The starting design is a helical minibinder of 91 residues, set against the ligand-binding protein SH3 from Gammaproteobacteria. All structures and binding outcomes here are computational predictions, not measurements.

Target sequence: MWPNTTLPVKAKVLKPYQSAYPKPISFEVGEAVSLGEMDDEYPGWIRVTTADGNTGWAPLKYLVSSGPNDAIATTQYSAQELSAEAGESVELIKQLDGWAWCLDNEGRHGWLPSALLQPI

Starting binder sequence: VVEFMSEEEFLEFLREHERQFRNLARAIKRLREQGNYELAIEVLMQALENFGVEDRDYAFEIIEYLIKYYFEERGEDFSEIIELLEELRRR

Computed backbone of the complex, before any changes:
């Protein structure tokens, strides 16, 4: 959590993080998705199933409910995570509900837990 | 001073987000065909907020241009959504 920080900024990775998701979900603006359970650890994230049957976590803020278990996406989104080493420098592009969308030194984008990041 | 979005500014914004606006337009057309007018407006407003449009009046101007560009110039009737937008803008 970084008060009064204008993004993007550089940050240091405090602990190693290994991505666990080999096939992250993604969706486009206007895409219909199915909703599942809320994330207990990270409020503001919900389980989503895309039309191809793949599932993953997505921000509630990117979705408009269209029924009890259905929503329409209102932004382009990928659940892609970065893997990172302690001491590595990344660029923080945006933060959302305990996660940060980052750019690494190899040009890759992905989510990292905000708690592992310290702005420089 | 009140600022208005010009058509040139809208077209530049559209080019920067062309794929997303095309997908949005397709979704809005589907929702209108289902009679889901309030949901269509909710999707439009949230999508524009996600694109970084924070000013409510500016968002309404973008939606009016979007409807004109994608639908009205092609003869599609969006009068019900336009009327609802005008009502919401007056609140």
């Amino acid at each position: 959590m970084w008060p009064n920080t204008t993004l993007p900024v550089k940050a240091k990775v405090l602990k190693p993080y290994q991505s666990a998701y080999p096939k992250p979900i993604s969706f486009e603006v206007g895409e219909a998705v199915s909703l599942g359970e809320m994330d207990d650890e990270y409020p503001g994230w919900i389980r989503v199933t895309t039309a191809d049957g793949n599932t993953g976590w997505a921000p509630l803020k990117y979705l408009v409910s269209s029924g009890p278990n259905d929503a329409i996406a209102t932004t382009q989104y990928s659940a892609q995570e970065l893997s990172a080493e302690a001491g590595e420098s990344v660029e923080l592009i945006k933060q959302l509900d305990g996660w940060a969308w980052c750019l690494d030194n190899e040009g890759r984008h992905g989510w990292l837990p905000s708690a592992l990041l310290q702005p420089i | 001073v009140v600022e208005f979005m010009s058509e040139e500014e809208f077209l530049e914004f559209l080019r920067e987000h062309e794929r997303q606006f095309r997908n949005l337009a397709r979704a809005i057309k589907r929702l209108r065909e289902q009679g889901n007018y309030e949901l269509a407006i909710e999707v439009l407003m949230q999508a524009l907020e996600n694109f970084g449009v924070e000013d409510r009046d500016y968002a309404f101007e973008i939606i009016e241009y979007l409807i004109k560009y994608y639908f009205e110039e092609r003869g599609e009737d969006f009068s019900e959504i336009i009327e609802l937008l005008e009502e919401l803008r007056r609140r």

Helix 1 of the binder lies along target E28, V29 and G30, with R19 forming a salt bridge to the glutamate. Helix 2 covers the strand residues V64, S66 and I72 of the target, while its Q46 and N50 hydrogen-bond to target T74. Below, residues belong to the binder unless assigned to the target.

## Variant 1: N23D, A27V, N50G

With N23D, A27V and N50G, the modelled interface deteriorates sharply, and no reliable pose emerges. In the starting design, N23 and A27 of helix 1 rest on target V29 and G30, and N50 hydrogen-bonds to target T74. Added charge, added bulk or a helix-weakening glycine could each be responsible. The starting design stays.

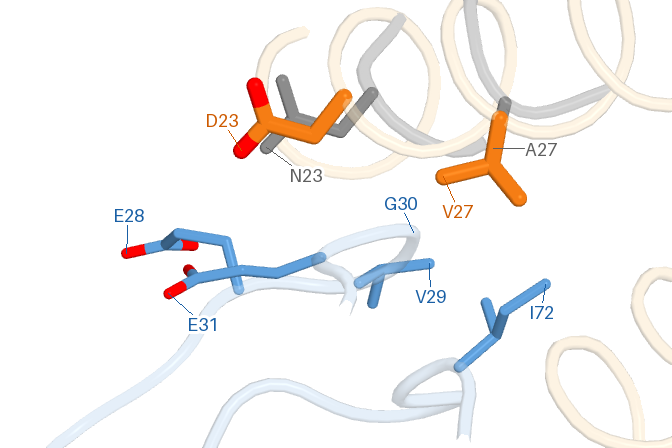
A27V and N23D, laid onto the earlier pose near target E28, V29, G30, E31 and I72, with old side chains gray, new ones orange and target residues blue. Only one of the repeated predictions is pictured each time, with dashes for its possible hydrogen bonds; a bond that most other predictions lack is treated as absent in the text.

## Variant 2: D57P

The loop replacement D57P outperforms the starting design in silico. Neither residue holds a steady contact with the target, so proline may act by stiffening the loop. Q20 gains packing and a backbone hydrogen bond at target Q76, and V43 reaches target T74, although A27 leaves target G30 and N50 loses its bond to that threonine's backbone. D57P is carried forward.

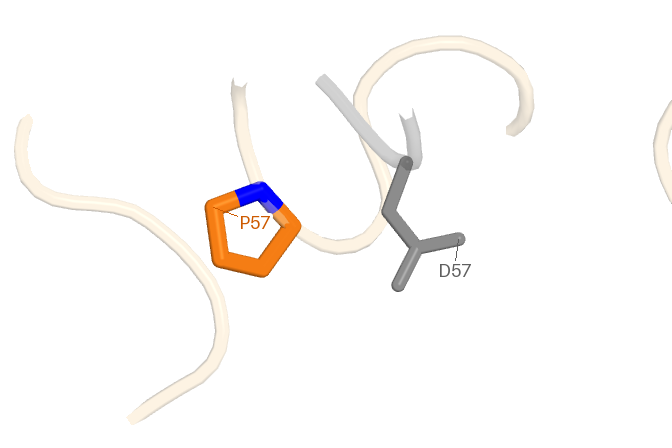
D57P, with the old binder laid onto the new pose and no target residue near enough to draw.

## Variant 3: E42K, R56I, A59M

Adding E42K, R56I and A59M improves the modelled interface. On helix 2, K42 only grazes target V64, where glutamate packed. Positions 56 (loop) and 59 (helix 3) remain out of contact. Q46 gains a hydrogen bond to the backbone of target K61, while V43 and N50 lose packing on target T74 and Y62, respectively. This variant cannot apportion credit, and all three replacements join the best design so far.

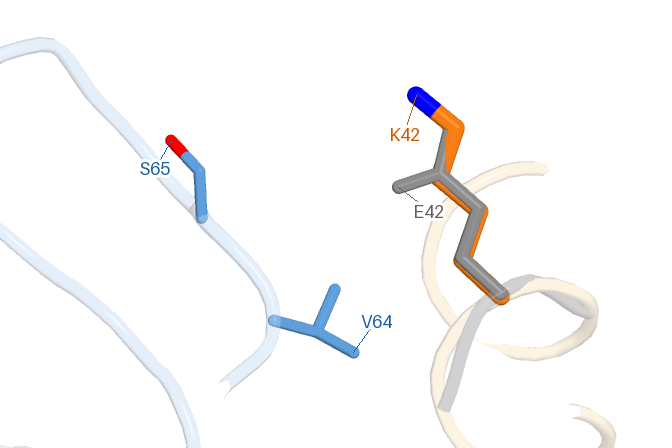
E42K beside target V64 and S65.

## Variant 4: Q20E

Q20E, on helix 1, underperforms the best design so far in silico. Glutamate keeps glutamine's packing on target V29 and Q76 and its hydrogen bonds to target T75 and Q76. However, Q46 loses the backbone of target K61, and F51 leaves target V29. A partly buried negative charge may be costly here, so Q20 stays.

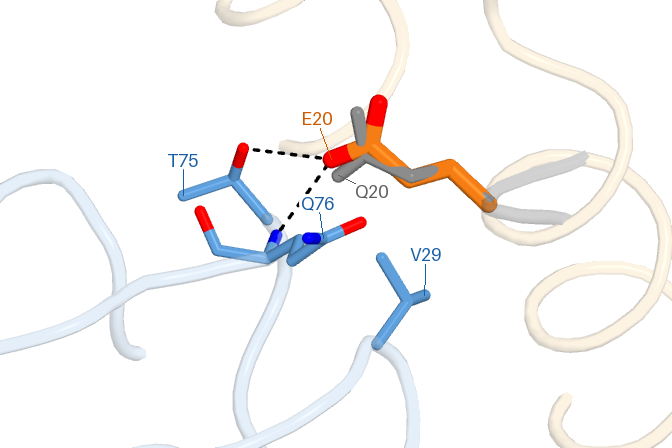
Q20E with target V29, T75 and Q76.

## Variant 5: N36R, K42E, Y69D

When N36R, K42E and Y69D are combined, the modelled interface deteriorates greatly. R36 reaches from a loop to the backbone of target S66, a new hydrogen bond, but Q20 and Q46 lose theirs to target T75 and K61. Position 42 still only brushes target V64. Position 69 makes no steady contact, though aspartate might destabilize helix 3. None is retained.

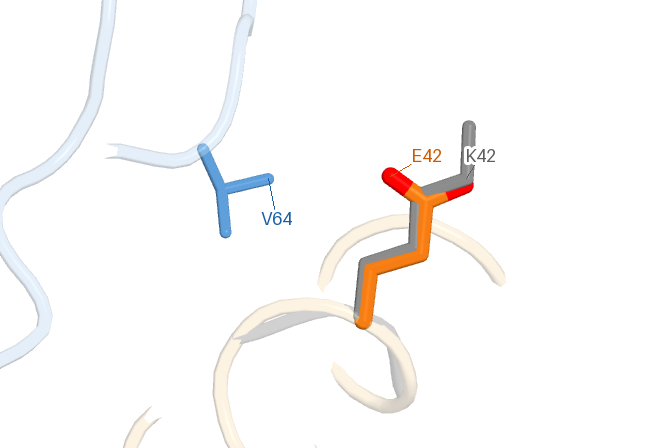
K42E next to target V64.

## Variant 6: I62R

In silico, I62R underperforms the best design so far. Neither side chain at this helix 3 position engages the target, yet R19 loses a hydrogen bond it makes to target Q76. Replacing a hydrophobic residue with a charged one may disturb the binder's own packing. I62 remains.

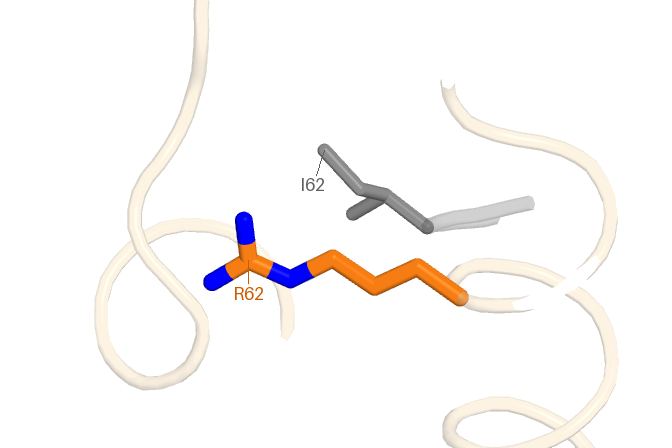
I62R, with no target residue close enough to show.

## Variant 7: Q20E, K42E, E49R

Q20E, K42E and E49R together underperform in silico and are dropped. E20 preserves glutamine's contacts, E42 skims target V64 and S65, and R49 on helix 2, like the glutamate before it, finds no steady partner. The losses lie elsewhere: R19 with target Q76, L39 with target I72, and Q46 with the backbone of target L63.

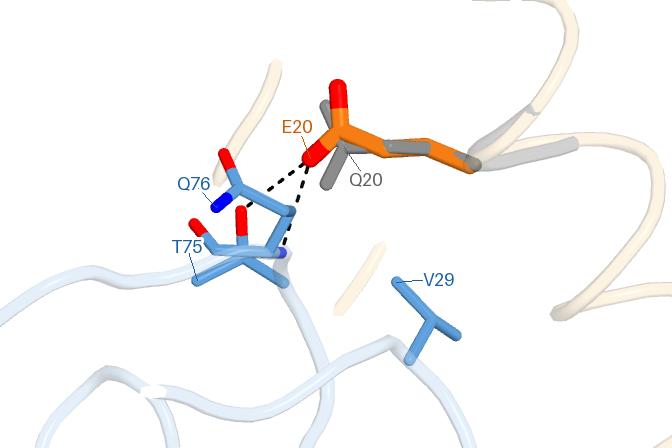
Q20E alongside target V29, T75 and Q76.

## Variant 8: R19L, N23D, R30Q

The modelled interface deteriorates with R19L, N23D and R30Q, all on helix 1. Leucine gives up the salt bridge to target E28 and the bond to target Q76, while Q30 loses arginine's bond to the backbone of target G30. D23 still packs on target V29 but brings negative charge close to target E28. Attraction plausibly gives way to repulsion, and the variant is set aside.

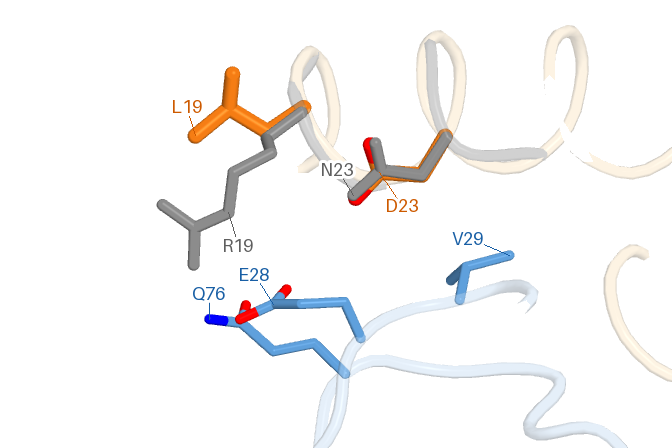
N23D and R19L near target E28, V29 and Q76.

## Variant 9: Q20E, N36R, I62R

Combining Q20E, N36R and I62R underperforms the best design so far in silico. R36 again bonds to the backbone of target S66, and R62 stays out of contact. E20 loses target T75, R19 loses target Q76, and L31 and L39 both leave target I72. The added bond apparently does not compensate, and nothing is kept.

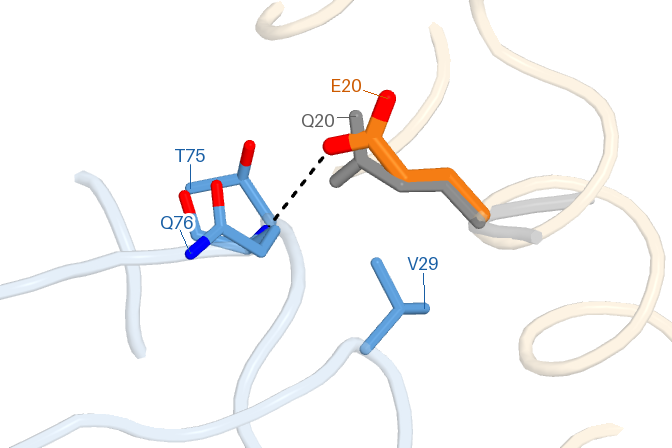
Q20E shown against target V29, T75 and Q76.

## Variant 10: Q20E, L31F, A47T

With Q20E, L31F and A47T, the modelled interface deteriorates. E20 keeps its packing but not its hydrogen bonds, and F31 covers target I72 as leucine did. T47 only grazes target T74, where alanine packed. Although N50 regains that threonine's backbone, Q46 loses bonds to target L63 and T74, and V43 leaves target V64. Branching at 47 may crowd helix 2. All three are discarded.

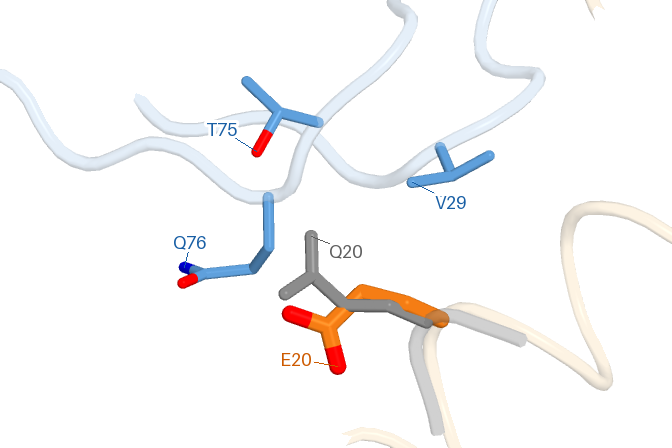
Q20E and target V29, T75 and Q76.

## Variant 11: R30L, L39A, F51L

R30L, L39A and F51L underperform by a wide margin in silico, and the binder adopts a different pose. L30 cannot make arginine's bond to target G30. On helix 2, A39 touches target V64 instead of S66 and I72, and L51 loses phenylalanine's packing on target V29 and T75. Shrinking several anchors at once probably loosens the fit, so the originals stay.

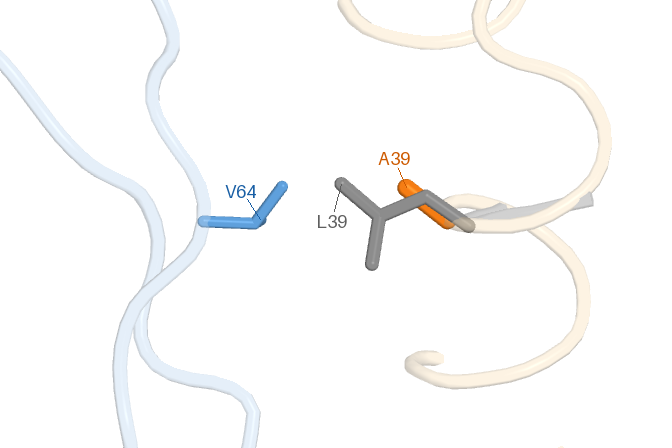
L39A near target V64, with the old binder laid onto the new pose.

## Variant 12: Q20W

Under Q20W the modelled interface deteriorates severely. Tryptophan packs on target V29 but loses all of glutamine's contacts with target T75 and Q76. R19 also lets go of target Q76, and F51 of target V29. The bulky ring seems unsuited to a site that fits a slender amide, and it is rejected.

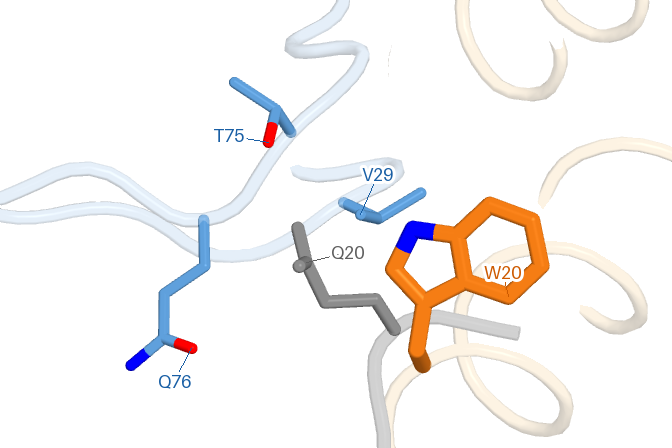
Q20W beside target V29, T75 and Q76.

## Variant 13: Y69E

Y69E, on helix 3, underperforms in silico and is not kept. Neither residue contacts the target steadily, and the loss of R19's bond to target Q76 does little to explain the result. Tyrosine may support the fold in a way acidic residues cannot.

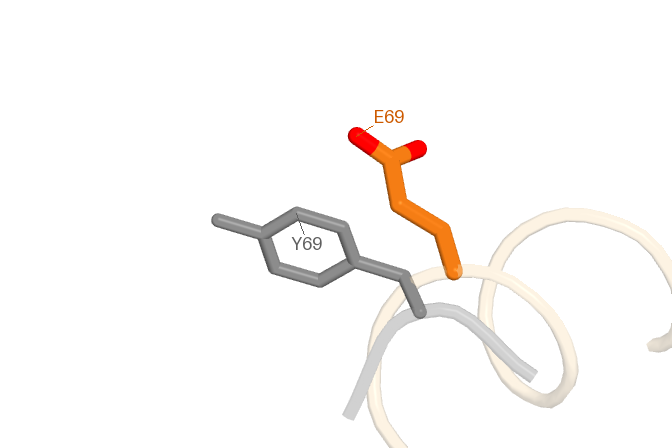
Y69E, with no target residue within drawing range.

## Variant 14: R19S, L39T, Q46V

Introducing R19S, L39T and Q46V makes the modelled interface deteriorate greatly. S19 loses target E28 and Q76, and T39 merely skims the strand around target S66, leaving target I72. V46 still packs on target T74 but cannot hydrogen-bond to it or to the backbone of target K61 and L63. Q20 loses its polar contacts too. The shorter side chains likely lack the necessary reach, and none is adopted.

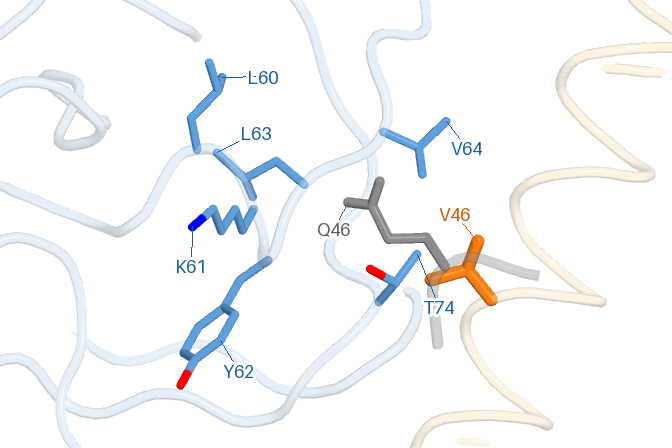
Q46V with target L60, K61, Y62, L63, V64 and T74.

## Variant 15: K42E

On its own, the reversion K42E underperforms the best design so far in silico. Glutamate packs more fully on target V64, yet Q46 loses the backbone of target K61. This suggests that lysine contributed to the gain in variant 3, perhaps because positive charge suits a target that is acidic overall. K42 stays.

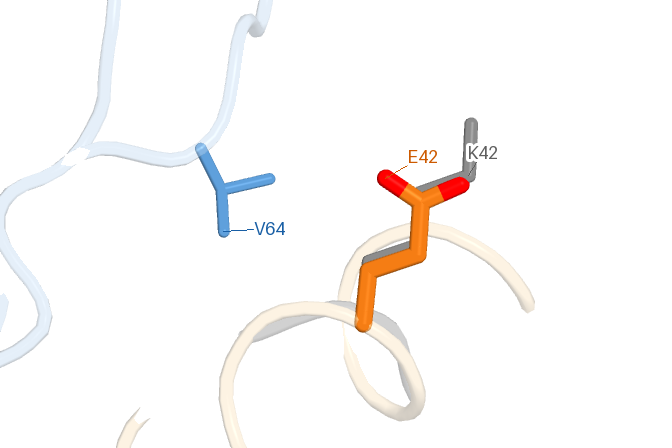
K42E against target V64.

## Variant 16: R19Y

The modelled interface deteriorates with R19Y. Tyrosine only brushes target E28, replacing neither the salt bridge nor the bond to target Q76, and M5 picks up a contact with target W2. Arginine's charge and reach appear to matter, so it remains.

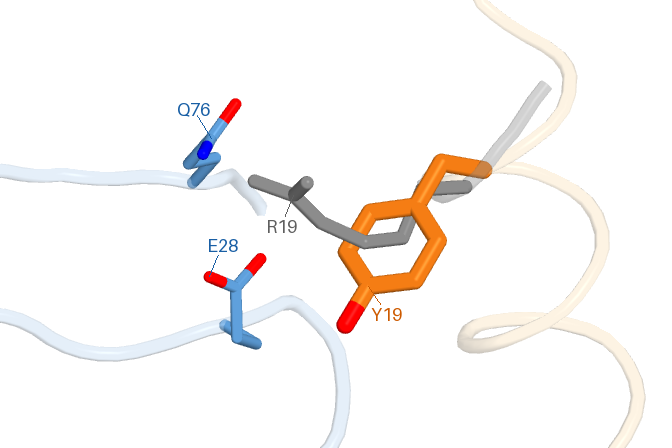
R19Y near target E28 and Q76.

## Variant 17: Q20E, R26K, N50L

Q20E, R26K and N50L jointly underperform in silico and are left out. E20 retains only target V29, R19 loses target Q76, and position 26 on helix 1 remains without a steady contact. L50 packs on target Y62, T74 and T75 but forfeits asparagine's bonds to target K61 and T74. Since Q20E underperforms alone, leucine's share is uncertain.

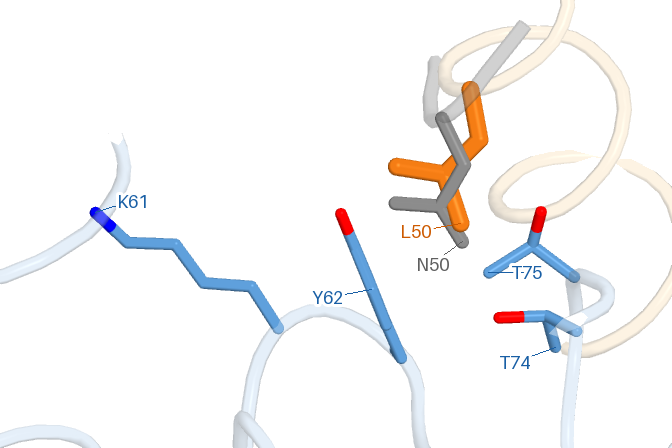
N50L among target K61, Y62, T74 and T75.

## What the target wants

The best design overall is variant 3, carrying D57P, E42K, R56I and A59M. It far outperforms the starting design in silico, and its interface is predicted with confidence.

Final binder sequence: VVEFMSEEEFLEFLREHERQFRNLARAIKRLREQGNYELAIKVLMQALENFGVEDIPYMFEIIEYLIKYYFEERGEDFSEIIELLEELRRR

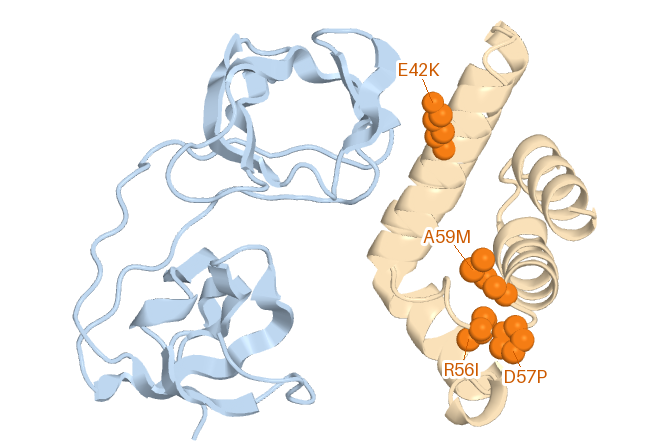
The final complex, with the target pale blue, the binder pale orange and side chains that differ from the start as orange spheres.

The predictions favor a hydrophobic patch bordered by well-placed polar groups. L24 and F51 cover target V29 with N23, while L31, L39 and V43 cover the strand surface at target V64, S66 and I72. A small A47 fits against target T74. Arginine at 19 pairs with target E28, and arginine at 30 reaches the backbone of target G30. Neutral amides suit the remaining polar sites: Q20 at target T75 and Q76, and Q46 and N50 between target T74 and the backbone around target K61. Single replacements directly support R19 and Q20, whereas the other assignments rest on contacts and combined changes.

At the edge of the interface and beyond it, the predictions favor lysine at 42, proline at 57 and keeping I62 and Y69. They argue against acid or bulk at 20, charge at 62 or 69 and, less certainly, acid near target E28 or shortening the side chains that anchor helix 2.